# A nanobody against the bacterial UPF0235 protein UR30_C0007G0024

Target sequence: MLEKLKNHLASNSPTYLRVKVIPKSTKTEIVEILDDETIKIRLNAAPEKGKANIELIAYLSKTFKIPKNNITIISGHATPLKLIKII

Starting nanobody sequence: QLQLVESGGGLVQAGGSMRLSCAASGTFIFYSMGWHRQAPGKQRELVAKILGDFTKYDDSVKGRFTISRDNTKNTVYLQMNSLKVEDTAVYYCAAKDLSEPGVDYWGQGTQVTVSS

## The site

The site combined a hydrophobic patch with an acidic rim. The binder's CDR1 faced the target's helices, with F30 among target H8, L9, T15, F64, I66 and I86. CDR2 lay along the target strand from I30 to I33, while CDR3 reached target E37 and I39. Numbering is sequential along each chain and follows no antibody scheme.

Nothing was measured in a laboratory: all structures and outcomes were computed. Each variant was made from, and compared with, the best design so far, called the reference. All edits were in the binder.

## The hydrophobic patch and its rim

Versus the starting design, P101Y with G102N was predicted to bind worse. Binder P101 had only grazed target D36 and E37, G102 had no consistent partner, and the variant could not be placed reliably. Contacts explained little, though losing proline and glycine may have altered the loop's shape.

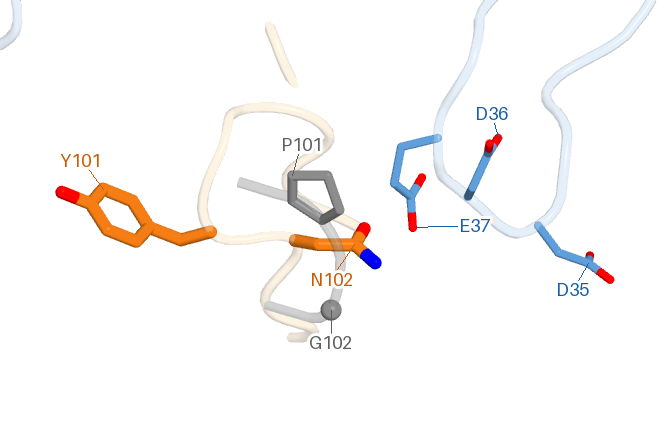
P101Y and G102N overlaid on the reference pose near target D35, D36 and E37, with old side chains gray, new ones orange and target residues blue. Only one of the repeated predictions is pictured each time, with dashes for its possible hydrogen bonds; the text follows the consensus of the predictions, so the two can differ.

When F30T, K49Y and G52N were introduced, predicted binding was impaired, and the pose became uncertain. Binder F30 had covered the helical patch, K49 had hydrogen-bonded to the backbone of target I33, and G52 had brushed target T63. Losing either the ring or the bond could have been costly.

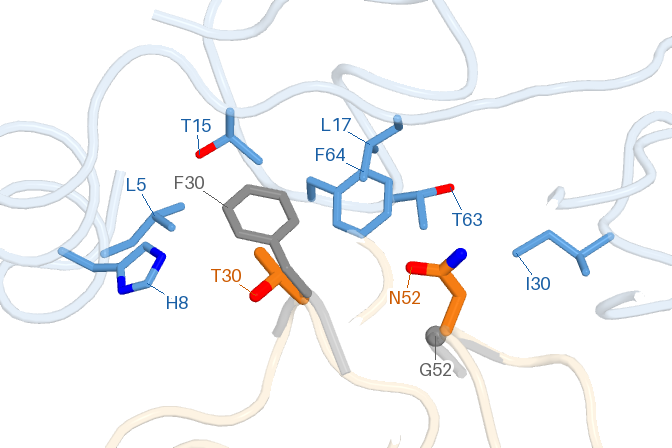
F30T and G52N on the reference pose, with target H8, T15, T63 and F64.

The F30Y, F54Y variant showed diminished binding in the model, with no dependable pose. Each edit added a hydroxyl to a packed ring, one beside target F64 and the other along target I30 to I33. Burying a hydroxyl without a partner is unfavorable, but neither edit could be blamed individually.

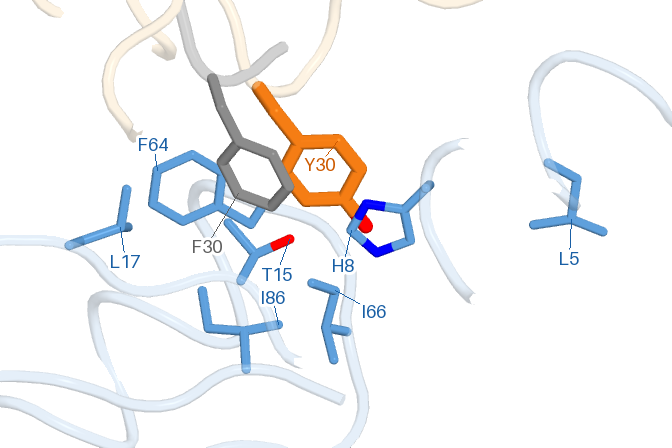
F30Y among target L5, H8, F64, I66 and I86.

Compared with the reference, F54Y with D104S was expected to bind less well. Binder D104 had sat near the like charge of target E37, so a neutral serine might have eased repulsion. With the variant's placement unresolved, the contacts left the decline unexplained.

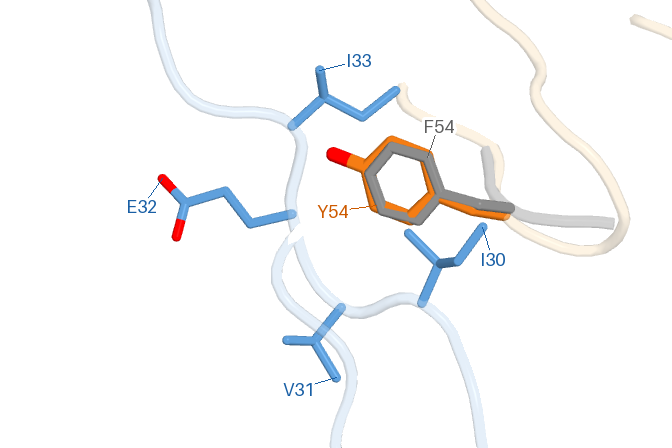
F54Y beside target I30, V31, E32 and I33.

With S32V and F54I, the computed verdict was impairment. Binder S32 had scarcely reached target I33, whereas F54 had lain along the strand. No reliable pose emerged, but branched isoleucine may have covered that strand less well than a flat ring.

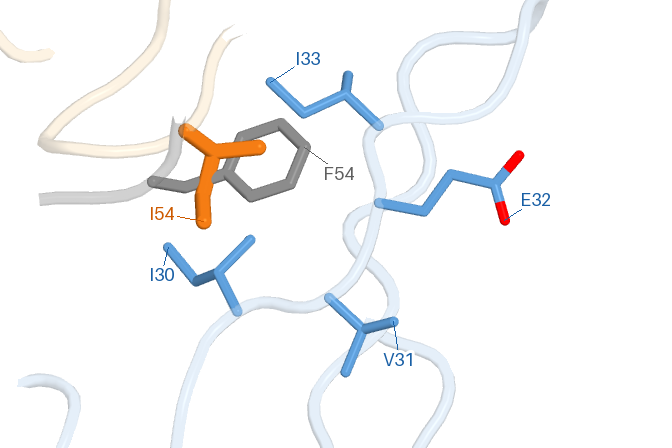
F54I beside target I30 to I33.

In the variant carrying F30M, S99V and D104K, predicted binding fell and the new contacts were uncertain. Binder S99 had only skimmed target T15 to L17, and lysine at 104 might have complemented target E37. Exchanging the well-packed F30 ring for flexible methionine was therefore a plausible, though unisolated, cause.

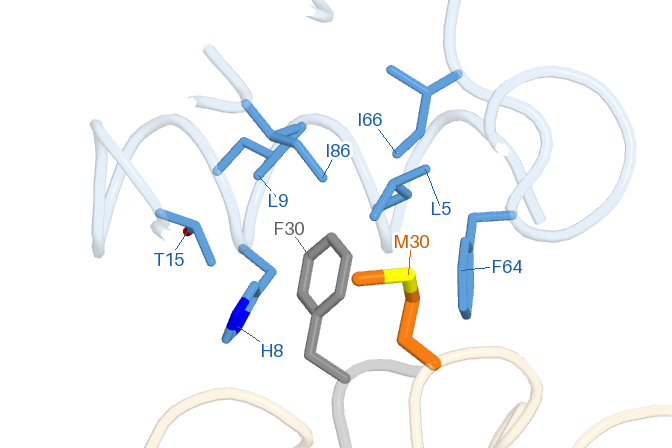
F30M among target H8, L9, T15, F64 and I86.

Against the reference, F54Y, K96R and L98Y together were modelled as binding worse. Binder K96 had rested on target E37, and L98 on target I39. Both replacements were bulkier and may have crowded this area, although no trustworthy pose was available to show it.

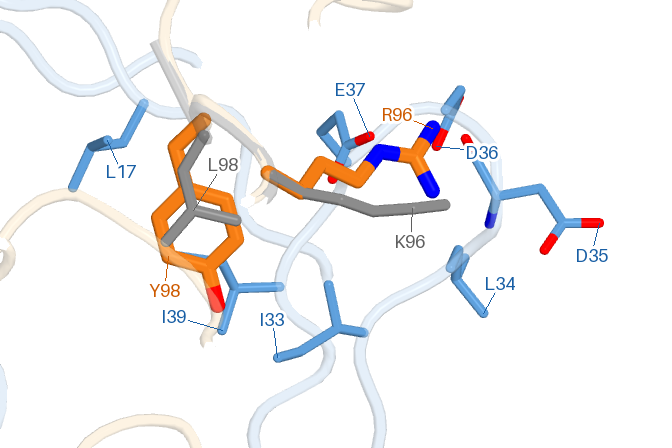
L98Y and K96R on the reference pose, near target L17, E37 and I39.

Introducing F30Y and L51V impaired predicted binding and left the binder's position in doubt. Binder L51 had bridged target I30, I33, I39 and F64. Valine, one carbon shorter, may have fallen short of that cluster, while the hydroxyl at binder position 30 was again suspect.

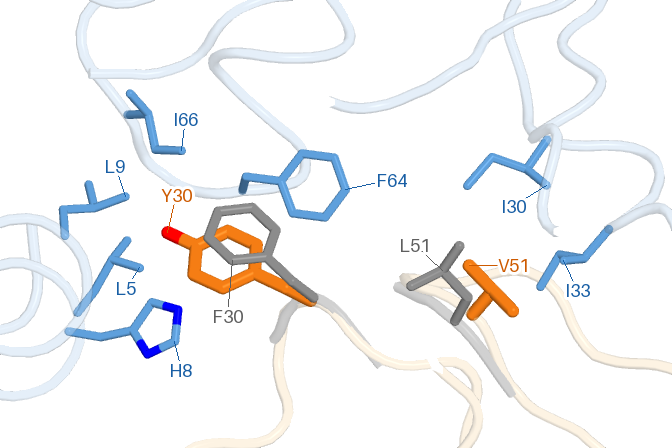
F30Y and L51V on the reference pose, with target H8, I30, I33 and F64.

The T27E, F30S, L51K variant had diminished computed binding and no settled pose, so the starting design remained the reference. Binder T27 had touched target H8, while F30 and L51 had shared target F64. A small polar residue and a charged one probably suited that nonpolar surface poorly.

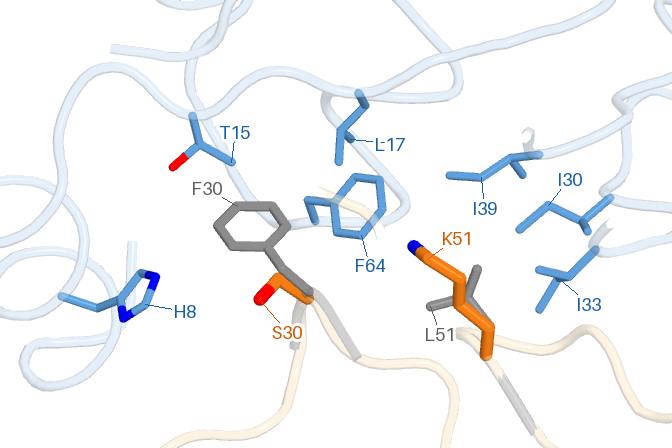
F30S and L51K on the reference pose, with target H8, I33, I39 and F64.

## The strands and target E37

Versus the reference, F54Y with K96Y was predicted to bind better, and both edits were carried forward. Binder Y54 kept the packing along target I30 to I33, and Y96 rested on target E37 as lysine had. Elsewhere, binder T27 lost its contact with target H8, and binder K49 its bond to target I33. These contacts did not explain the gain, and since F54Y had also appeared in poorer variants, the accompanying edits seemed to matter.

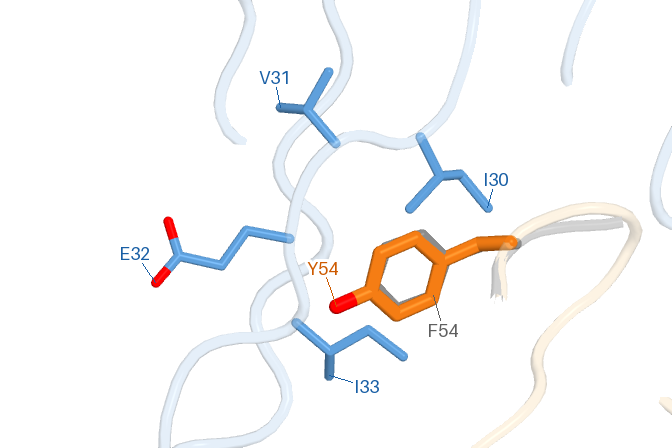
F54Y with target I30, V31, E32 and I33.

When S32T, Y96K and S99A were introduced, the computed verdict was improvement, and this variant became the reference. Binder T32 kept the hydrogen bond that S32 had by then formed with target E37 and added packing on target I33, plausibly through its extra methyl group. The restored K96 still met target E37. Binder A99 gave up serine's packing on target Y16, and F30 lost a contact with target L5. Threonine was an attractive explanation, but it was not tested alone.

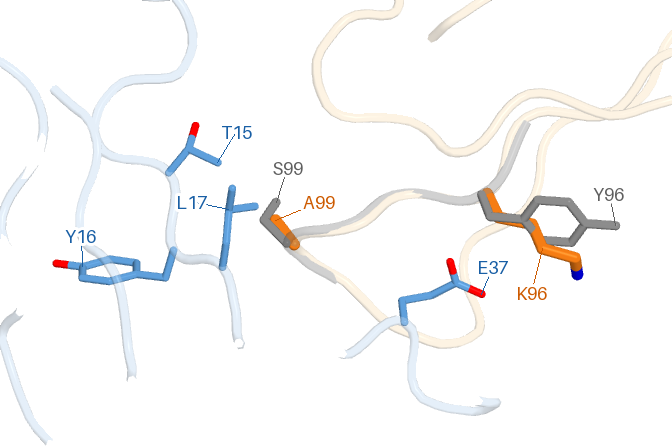
S99A and Y96K near target T15, Y16, L17 and E37.

In the F30Y, D97E variant, predicted binding was greatly diminished, and no credible pose remained. Binder D97 had hardly touched target E37, whereas F30 had been surrounded by residues including target L9, L17, F64 and I86. That largely nonpolar pocket may have had neither room nor a partner for a hydroxyl.

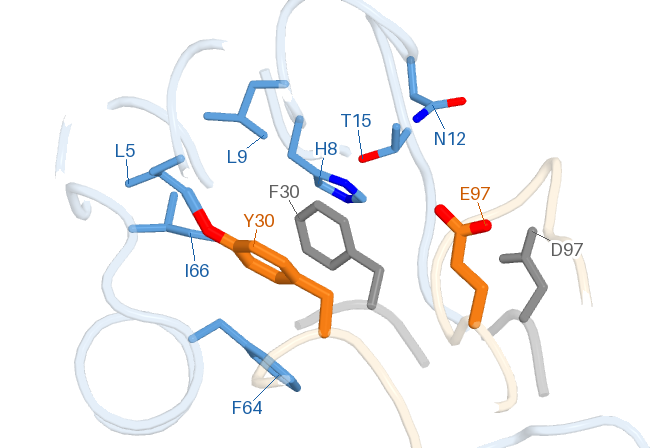
F30Y and D97E, with target H8, L9, T15 and F64.

Relative to the reference, T32S with A99R was expected to bind worse. Serine at binder position 32 lost both the packing on target I33 and the bond to target E37. Binder R99 gained contact with target T15, which apparently either failed to compensate or brought a cost of its own.

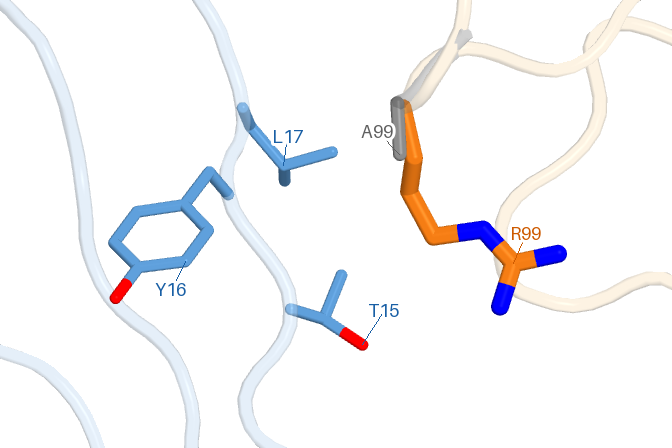
A99R beside target T15, Y16 and L17.

## The nonpolar center around target I39 and F64

With F30R and L98D, the prediction was severe impairment, and the binder could not be positioned reliably. In the reference, binder L98 lay against target L17, I39 and F64, with a backbone hydrogen bond to target R18. Both edits put charges at hydrophobic contacts, where shedding water would probably have been expensive.

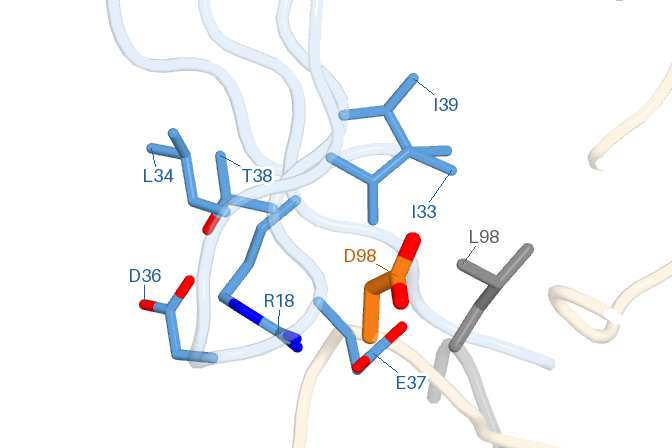
L98D on the reference pose, near target R18, I33, E37 and I39.

The F30Y, L98W variant showed sharply reduced binding in the model. Both original side chains had touched target F64, and their replacements could not be located with confidence. Tryptophan is hydrophobic but much larger than leucine, so shape may have mattered, although F30Y could have accounted for the loss.

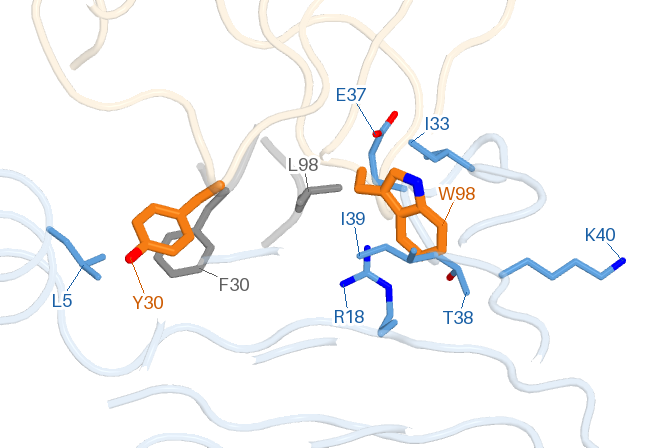
F30Y and L98W on the reference pose, with target L5, R18, I33 and I39.

Versus the reference, L98R with P101N was predicted to bind far worse, with no clear pose. Binder L98 had occupied the nonpolar center, and P101 had leaned on target R18 and D36. Arginine may have brought a like charge near target R18, while losing proline may have loosened the loop.

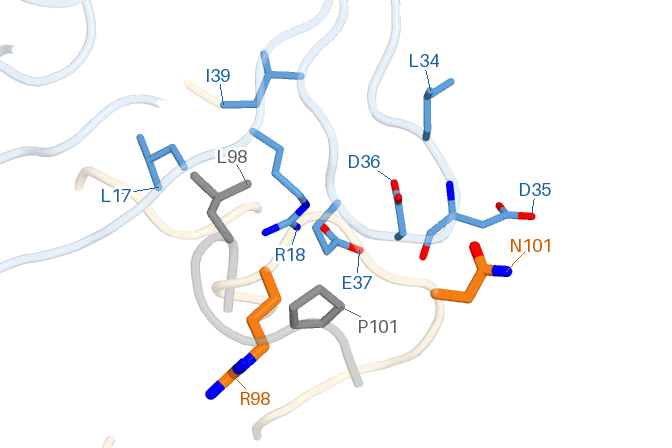
L98R and P101N on the reference pose, near target L17, R18, D36 and I39.

Introducing I29R and L51N greatly impaired computed binding and left the complex ill-defined. Binder I29 had contacted target L5, and L51 the cluster of target I30, I33, I39 and F64. Charged and polar replacements were presumably poor partners for these hydrocarbon side chains.

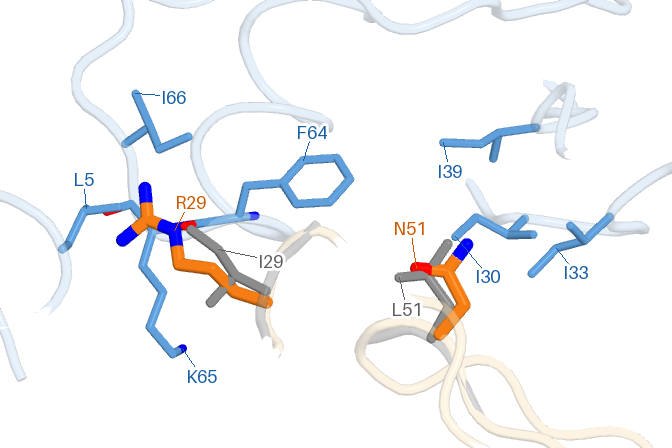
L51N and I29R on the reference pose, with target L5, I30, I33, I39 and F64.

## Target Y16 and the neighboring pocket

In the A99S, D104A variant, predicted binding was enhanced, and both edits entered the reference. Where alanine had made only glancing contact, the restored S99 hydrogen-bonded to the backbone of target Y16. Binder position 104 had no persistent contact before or after, though removing its negative charge may have helped near the acidic rim. The two contributions could not be separated.

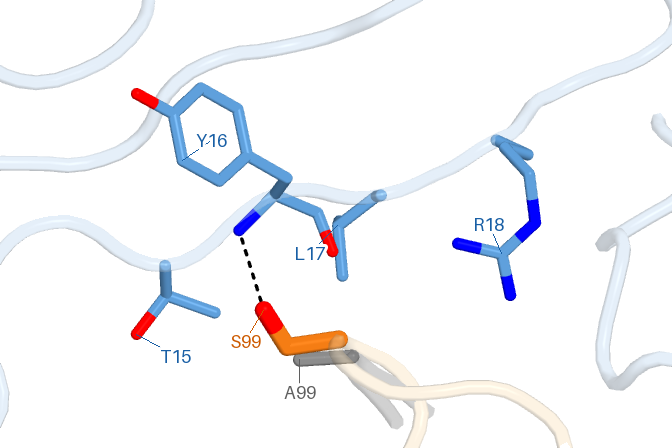
A99S beside target T15, Y16, L17 and R18.

Against that reference, F30I with S99A was modelled as binding far worse. Isoleucine retained contact with target H8 but lost target L9, T15, F64 and I86, and alanine gave up the bond to target Y16. Binder T32 regained packing on target I33, evidently too little to compensate. Hydrophobicity alone seemed insufficient to replace the ring.

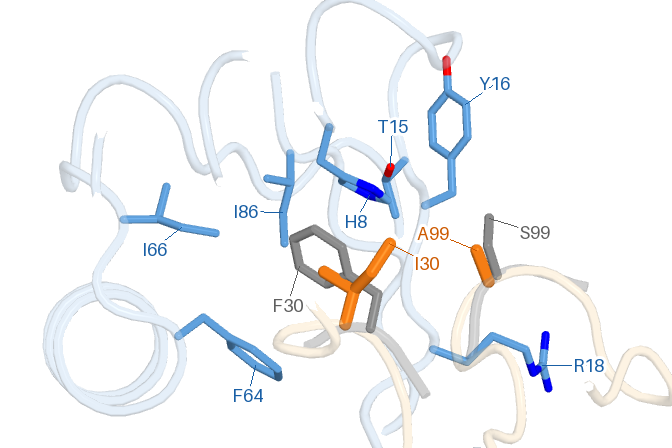
F30I and S99A, with target H8, T15, Y16, F64 and I86.

## The interface as a whole

The best design was the reference produced by A99S and D104A. It differed from the start by S32T, F54Y and D104A, had a confidently modelled interface, and was predicted to bind far better.

Its sequence: QLQLVESGGGLVQAGGSMRLSCAASGTFIFYTMGWHRQAPGKQRELVAKILGDYTKYDDSVKGRFTISRDNTKNTVYLQMNSLKVEDTAVYYCAAKDLSEPGVAYWGQGTQVTVSS

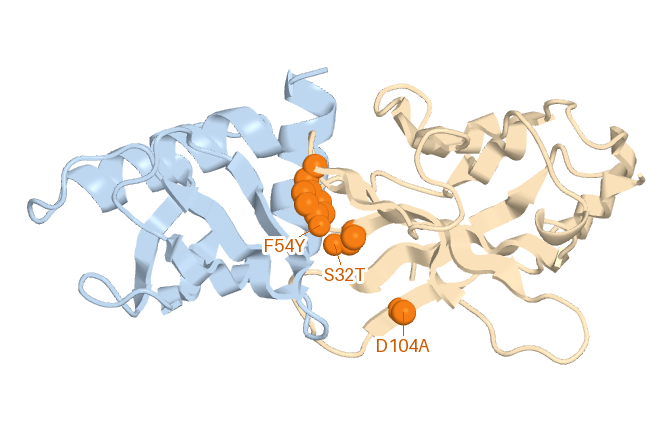
The final complex, with the target pale blue, the binder pale orange and the side chains that differ from the start as orange spheres.

The predictions favored a hydrophobic core of binder F30, L51 and L98, all converging on target F64, with binder I29 alongside. Phenylalanine suited the pocket between target H8, L9 and I86, while the two leucines covered the surface around target I39. Every variant that replaced one of these residues fared worse, although each carried other edits too.

Around that core, the predictions favored an aromatic ring at binder position 54 along target I30 to I33, and small hydroxyl-bearing side chains where a partner was available: T32 for target E37 and S99 for the backbone of target Y16. Binder K49 bonded to the backbone of target I33, and binder P101 rested on target R18 and D36. Both lysine and tyrosine at binder position 96 occurred in improved variants. Position 104 ended as alanine, but removing its acid did not always accompany a gain.

The changes to avoid, on this computed evidence, were charged or polar groups in the core, smaller side chains at binder positions 30 and 51, and bulky aromatics at 98. Even tyrosine at position 30, only a hydroxyl away from phenylalanine, appeared solely in variants predicted to bind worse.